# Side-chain swaps in a nanobody against a Sphingomonas PAS protein

The target was a PAS domain-containing protein from Sphingomonas, possibly just one domain of it. The site was a largely helical surface bordered by loops, mixing charged and hydrophobic residues.

Target sequence: MNRPVYIHHHGRPKLVLTSVDFIEHLTAGRIGAEPGADGLGTLLEMVDSIVLVTDADLCLVGVSPPARRLLGNKDWHGKTLQDMLPDDVRPFLLRAVEGVRESGIPDRLQLRLGRGGDRRVDISIEPYDGGVCIVGQDRTAQDVVLMAQARMQAIDDMVTLLGNVAWLRINLRGYIVGASRSFEQMSGLVAAAYRSVRLPTLFDLPTRVGVGDTLERVIDTMSAQSTRARLIARDGAALPVRIAFSGELLRVSGEVVLATLSTDPDPAG

Starting nanobody: QLQLVESGGGLVQAGGSMRLSCAASRNINDYSMGWHRQAPGKQRELVAKITSTYIYYADSVKGRFTISRDNTKNTVYLQMNSLKVEDTAVYYCAARDRDTFPRYWGQGTQVTVSS

Modelled complex:
């Protein structure tokens, strides 16, 4: 049994678990727990991953806080794995556990857990001291991120097909950190050109100050603002546009302003 | 390179007044000039801003603080009246180039309001 198991602390991997070597790493590390049931329980209280440990009779000897929350925060002491598992996953997980105990070969499976199956959990089952160690990785947050990325790609595709609307992400120093394909089509600029300068410098001299002042006001007030400007395209032509900034995309860690641009088809002039 | 030097900070009793000055090393007509402050353990926040066409005050200081500029002296001022203990912070002068966008900061001056 040599497959690594990661213990996370504050959302960051801190420890790698393997079968017997797990205890040696933990007793030598900053966790400081001694071998045995009391030491294992103390270490599991620090774990950010779903962990269940059993003895040879499948009685639970350790359950991490994430595992307890997933199982409804029921008292696990004195109970078997079978006692704690939800009806809909019990037969599948128990079959896998028996297979691991009989063969000595680790197994993996994916389960839908939680209320209404709203949590997707990748399960790893490894032999441990006559019983098993079950480790779960909750992938629900990762799935939400993947779906959000797919939605953004679909929006980008639609904006590209329209051709007259673009979006940009701009940091607090005024640099473009993301752009739709339609922006490159509209401007004729490639990423190396527009990411090397601050956003207002992409506009002609008469409108540049207004763009910068508008962006600064959105950064300062978090209120969406717009202005008219003329974008300098790659060919040197001044393209009339409307540009709007919104502070709703200012996030704690990234602090990004979203801008949309559209061609400005001047009133019947 | 634009340099900014703050002066006028110090200790003042609550209810008192103080004026901060920020001298710039060159003409400030084309800059968005402002004051920010940072209290211990808090993030820096905008206090007031002035351009040739626009003046802004944070809600926490509106009516008590006045920002002004003297373009002939390349200096921006922050007049602070009715000071509160909560106004205790390091106050930073900031200038943003309105043409190209980059922002420049002074070294900061300590304002301490005692009760």
């Amino acid at each position: 049994m040599n497959r690594p198991v990661y213990i996370h602390h504050h959302g960051r991997p801190k420890l790698v678990l393997t079968s017997v070597d797990f205890i040696e790493h933990l007793t030598a590390g900053r966790i400081g727990a001694e071998p045995g049931a009391d030491g294992l329980g103390t270490l599991l209280e620090m774990v950010d991953s779903i962990v269940l440990v059993t003895d040879a009779d499948l009685c639970l000897v350790g359950v991490s806080p994430p595992a307890r929350r997933l199982l409804g925060n029921k008292d696990w002491h004195g109970k078997t794995l079978q006692d704690m598992l939800p009806d809909d996953v019990r037969p599948f997980l128990l079959r896998a556990v028996e297979g691991v105990r009989e063969s000595g070969i680790p197994d993996r499976l994916q389960l839908r857990l939680g209320r209404g199956g709203d949590r997707r959990v990748d399960i790893s089952i490894e032999p441990y001291d006559g019983g098993v160690c079950i480790v779960g990785q909750d992938r629900t947050a990762q799935d939400v991120v993947l779906m959000a990325q797919a939605r953004m790609q679909a929006i980008d595709d639609m904006v590209t097909l329209l051709g007259n609307v673009a979006w940009l992400r701009i940091n607090l120093r005024g640099y473009i950190v993301g752009a739709s394909r339609s922006f490159e089509q509209m401007s004729g600029l490639v990423a190396a050109a527009y990411r090397s300068v601050r956003l207002p410098t992409l506009f002609d001299l008469p409108t540049r100050v207004g763009v910068g002042d508008t962006l600064e006001r959105v950064i300062d007030t978090m209120s969406a603002q717009s202005t008219r400007a003329r974008l300098i395209a790659r060919d040197g032509a001044a393209l009339p546009v409307r540009i709007a900034f919104s502070g709703e995309l200012l996030r704690v860690s990234g602090e990004v302003v979203l801008a949309t641009l559209s061609t400005d088809p001047d009133p019947a002039g | 390179q634009l340099q900014l030097v703050e002066s006028g900070g110090g200790l003042v009793q609550a209810g008192g007044s103080m004026r901060l000055s920020c001298a710039a090393s060159r003409n400030i007509n084309d800059y968005s000039m402002g004051w920010h402050r940072q209290a211990p353990g808090k993030q820096r926040e905008l206090v007031a801003k002035i351009t040739s066409t626009y003046i802004y005050y944070a809600d926490s200081v509106k009516g008590r603080f006045t920002i002004s500029r003297d373009n002939t002296k390349n200096t921006v001022y922050l007049q602070m009246n009715s000071l509160k203990v909560e106004d205790t912070a390091v106050y930073y002068c900031a200038a943003r180039d309105r043409d190209t966008f980059p922002r420049y900061w002074g070294q900061g001056t300590q304002v301490t309001v005692s009760s």

Numbering runs sequentially along each chain, without an antibody scheme. Here, residues up to 115 are the nanobody's and those above 170 are the target's.

All structures and binding outcomes were computed, and none was measured. Each trial was compared with the best design so far, called the reference.

## Trial 1: D99→G

Versus the starting design, D99→G was predicted to be the stronger binder. In CDR3, D99 had formed a salt bridge with target R208, whereas glycine only grazed P200, T201, R208 and V209. Those contacts did not explain the gain, though the loop may have settled more easily without aspartate. This became the reference.

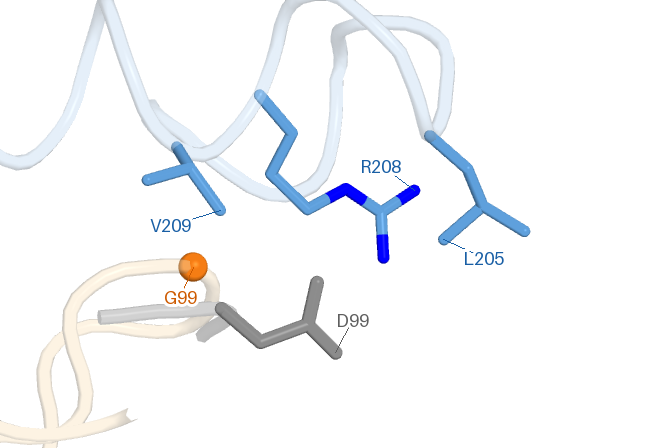
D99→G near target L205, R208 and V209, with the old side chain gray, the new residue orange and the target blue. In every panel, a dashed line is a polar contact in that particular model; some don't hold up in repeat predictions, and the text doesn't count them.

## Trial 2: S52→R

The S52→R variant was expected to bind more weakly than the reference. Neither residue at this CDR2 position held a steady target contact. Elsewhere, R96 lost its hydrogen bond to the target's L172 backbone and F101 lost contact with R198, suggesting an indirect cost. Serine stayed.

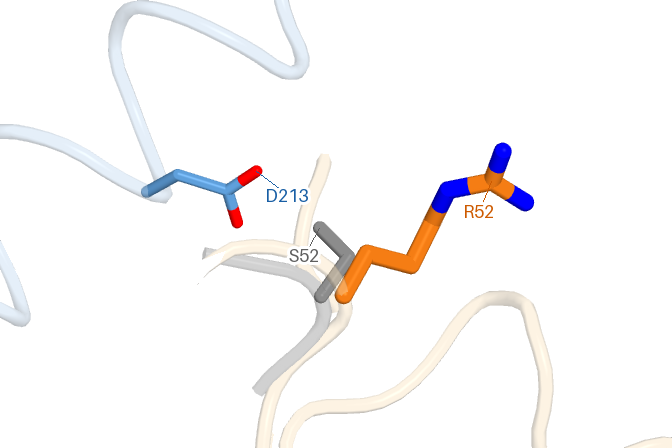
S52→R with target D213.

## Trial 3: P102→Y

Our model estimated that P102→Y left binding about the same. Both proline and tyrosine at this CDR3 position rested against target R198, so the larger ring apparently added little. The swap was not kept.

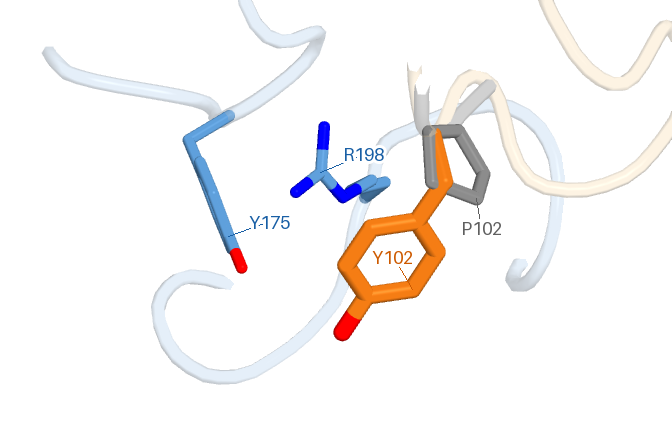
P102→Y with target Y175 and R198.

## Trial 4: F101→V

Let's talk about F101→V. It hurt predicted binding badly. From CDR3, F101 had nestled among target R173, G174, R198, P200, G212, L215, E216 and I219. The valine variant could not be placed reliably. A short, branched side chain probably could not fill this space between loops and helices. Phenylalanine stayed.

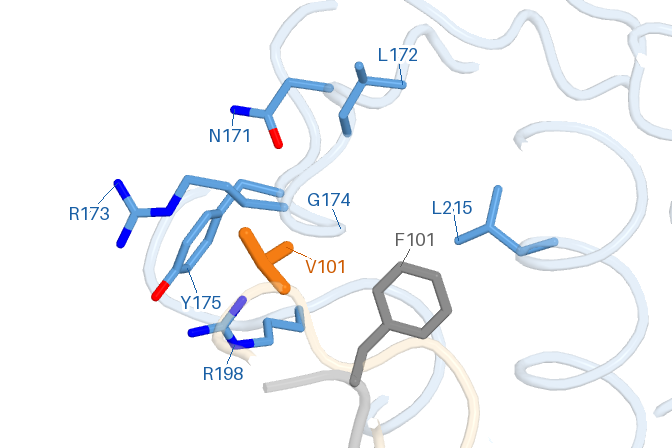
F101→V laid onto the earlier pose, with target residues including R173, G174, R198 and L215.

## Trial 5: Y56→F and F101→Y

Versus the reference, the variant with Y56→F and F101→Y was predicted to be a far weaker binder. Y56 in CDR2 had leaned on target D220 while F101 occupied its pocket, but the variant had no dependable pose. Burying a new hydroxyl at 101 could have been costly, as could removing one at 56. The trial could not separate them, and both were dropped.

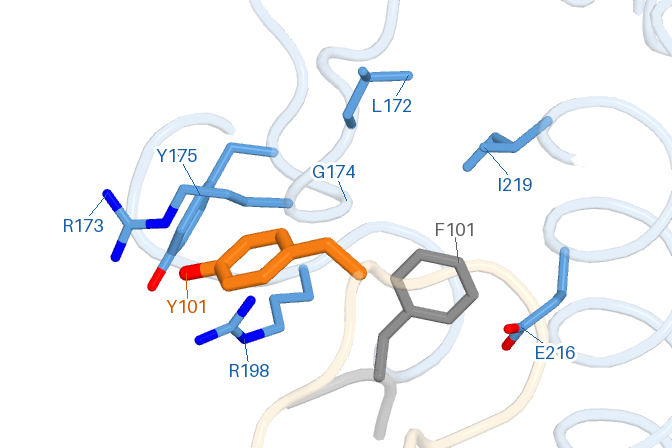
F101→Y laid onto the earlier pose, with target residues including R173, R198, E216 and I219.

## Trial 6: S32→G

The S32→G variant was expected to bind far more weakly than the reference. S32 in CDR1 had only brushed target E216, yet glycine left the binding position uncertain. So light a contact hardly explained the drop, although extra backbone freedom may have unsettled the loop. Serine was retained.

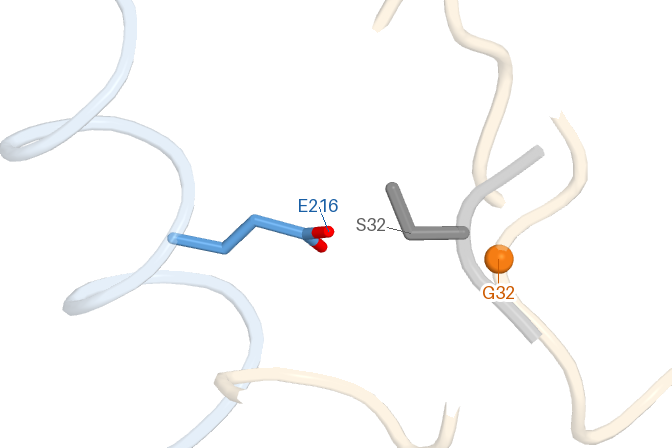
S32→G with target E216.

## Trial 7: Y54→F

Our model estimated that Y54→F greatly diminished binding. In CDR2, tyrosine had lain against target R217 and D220 and hydrogen-bonded to D220. Phenylalanine kept only the R217 contact. Elsewhere, R96 lost its bond to L172, while R103 gained a salt bridge with E216. The hydroxyl probably anchored the ring to the acidic helix, and tyrosine stayed.

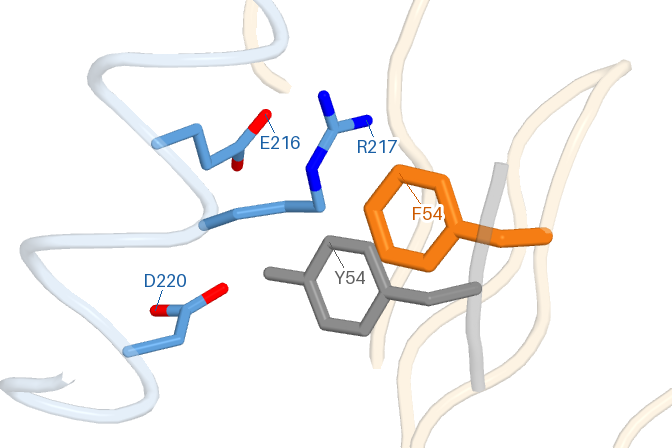
Y54→F with target E216, R217 and D220.

## Trial 8: R96→K and P102→E

Consider R96→K with P102→E. Together, these CDR3 swaps helped predicted binding. Lysine preserved arginine's packing and salt bridge with target E216 but gave up the hydrogen bond to L172. Glutamate only skimmed R198, where proline had packed, although its negative charge may have suited that arginine. Neither swap could be credited alone, and both entered the reference.

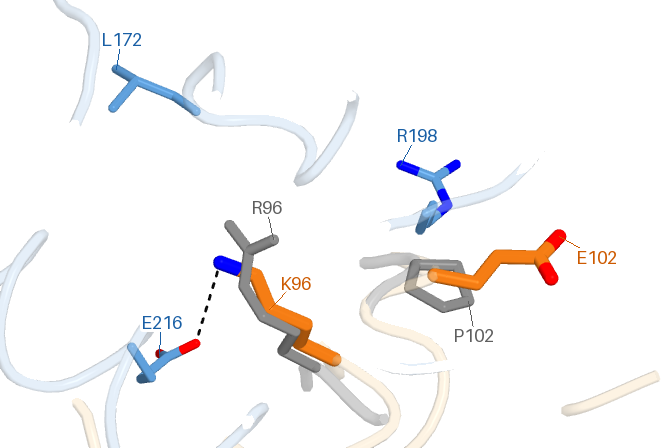
R96→K and P102→E with target L172, R198 and E216.

## Trial 9: R98→L

Versus the reference, R98→L was modelled as the stronger binder. This CDR3 arginine had touched target V209 and formed a salt bridge with D213. Leucine instead lay along V209, G212, D213 and E216. The nanobody also gained packing from D30 to V209 and S32 to E216, plus a hydrogen bond from T51 to D213.

Glycine leaves a shallow hollow on a helix, and leucine may have fitted the one at G212 well enough to draw neighboring loops closer. The swap was carried forward.

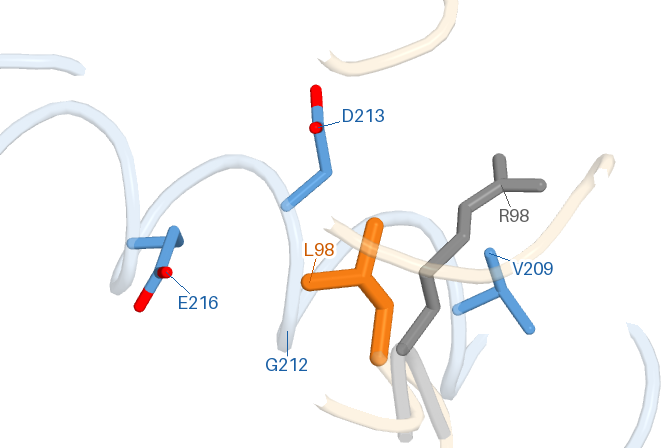
R98→L with target V209, G212, D213 and E216.

## Trial 10: L98→F

The L98→F variant was expected to bind far more weakly than the reference. Phenylalanine reached the same target residues, but S32 lost its hydrogen bond to E216, and both S32 and K49 stopped packing there. The bulky ring may have propped the interface apart. Leucine stayed.

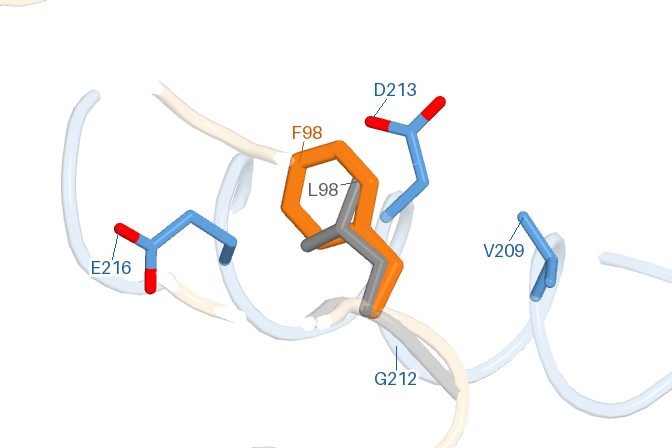
L98→F with target V209, G212, D213 and E216.

## Trial 11: T53→K and E102→A

Our model estimated that T53→K with E102→A diminished binding. In CDR2, lysine still touched target D213 but lacked threonine's hydrogen bond to it. E102 had formed a salt bridge with R198 in the current reference, whereas alanine scarcely reached that residue. Either loss could have mattered, and neither swap was kept.

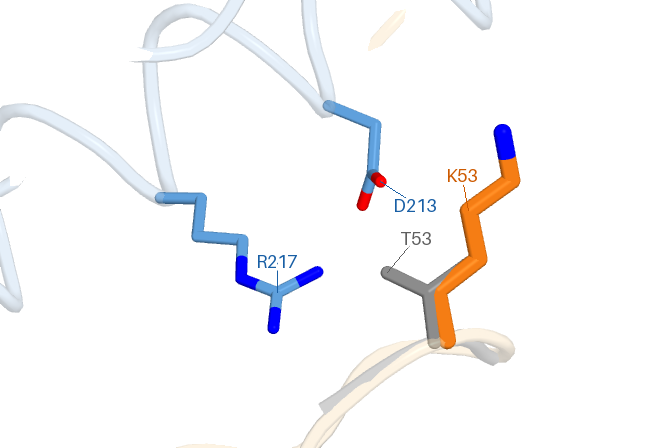
T53→K with target D213 and R217.

## Trial 12: T53→K

Now take T53→K alone. It hurt predicted binding. Again, contact with target D213 survived while the hydrogen bond disappeared. A short, well-placed hydroxyl apparently suited this aspartate better than a long, positively charged chain. Threonine stayed, and the separate effect of E102→A remained unknown.

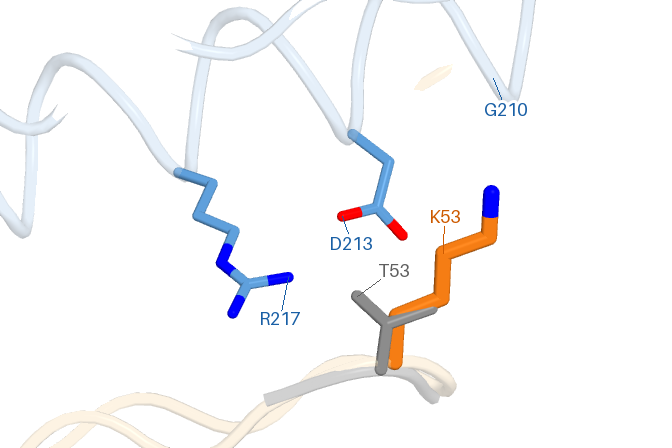
T53→K with target G210, D213 and R217.

## Trial 13: K96→N and G99→R

Versus the reference, the variant with K96→N and G99→R was predicted to be about as good a binder. Asparagine still packed against target E216, with a hydrogen bond replacing the salt bridge, and arginine settled against R208 and V209.

Elsewhere, R103 gained a salt bridge with E216. Y54 lost its bond to the E216 backbone and its packing on D220, and L98 lost contact with E216. Gains and losses may have cancelled. The reference was unchanged.

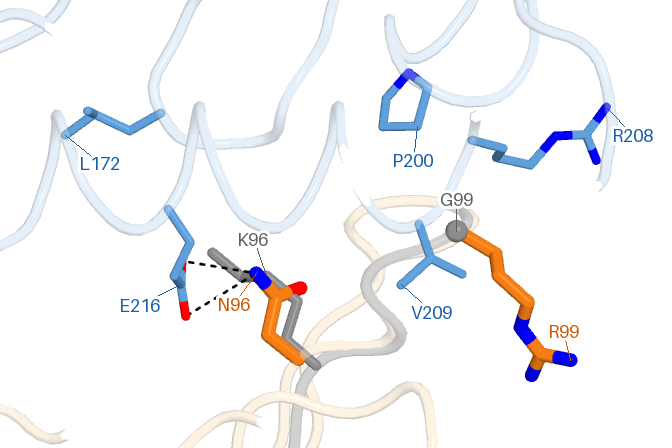
K96→N and G99→R with target L172, P200, R208, V209 and E216.

## Trial 14: L98→M

The L98→M variant was expected to bind more weakly than the reference. Methionine covered the same patch, but T51 and T53 lost their hydrogen bonds to target D213, and S32 no longer pressed against E216. Leucine's compact, branched shape seemed to matter beyond its hydrophobicity, and it was retained.

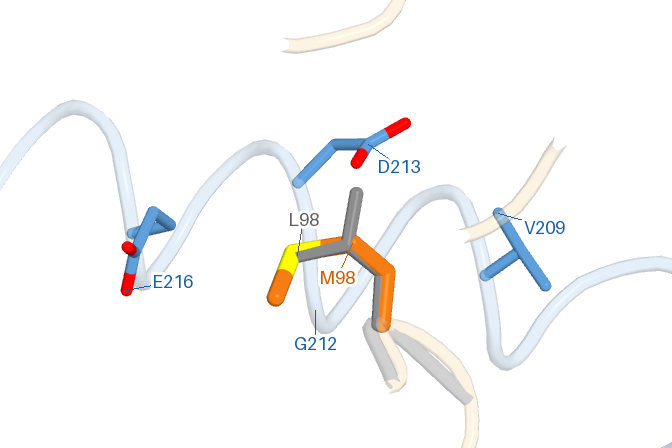
L98→M with target V209, G212, D213 and E216.

## Trial 15: G99→R

Our model estimated that G99→R alone left binding essentially unchanged. Arginine packed against target R208 and V209, which glycine had only grazed, without evident benefit. Read alongside trial 13, this suggested that K96→N was also roughly neutral, at least with R99 present. Glycine stayed.

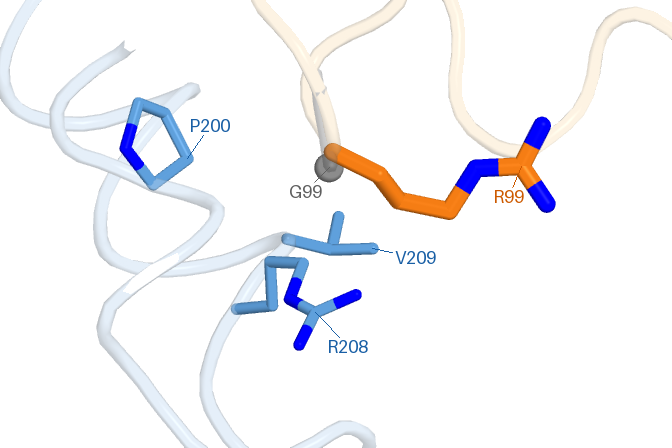
G99→R with target P200, R208 and V209.

## The final design: D99→G, R96→K, P102→E and R98→L

The best design came from trial 9. With these four CDR3 swaps, it had a confidently modelled interface and was predicted to bind far better than the start.

Final nanobody: QLQLVESGGGLVQAGGSMRLSCAASRNINDYSMGWHRQAPGKQRELVAKITSTYIYYADSVKGRFTISRDNTKNTVYLQMNSLKVEDTAVYYCAAKDLGTFERYWGQGTQVTVSS

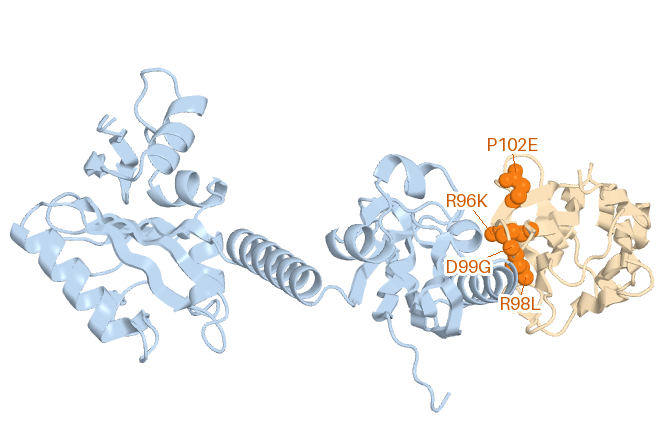
The final complex, with the target pale blue, the nanobody pale orange and the changed side chains as orange spheres.

## What this target wants from a binder

The predictions favored two closely fitted hydrophobic residues: phenylalanine at 101, between the target's loops and helices, and leucine at 98, over G212.

Around them, the favored design met the target's acidic helix with polar groups. T51 and T53 hydrogen-bonded to D213, S32 to E216 and Y54 to D220. K49 formed salt bridges with E216 and D220, and K96 with E216, though a charge at 96 appeared replaceable. E102 paired with target R198, but its own contribution was never isolated. Position 99 accepted glycine or arginine, with glycine preferred over aspartate.

The predictions argued against shrinking F101, putting arginine, phenylalanine or methionine at 98, removing the hydroxyl-bearing residues at 32 or 54, placing long basic side chains at 52 or 53, and combining Y56→F with F101→Y. Overall, they favored snug shape and well-placed hydrogen bonds over simply adding positive charge opposite an acidic surface.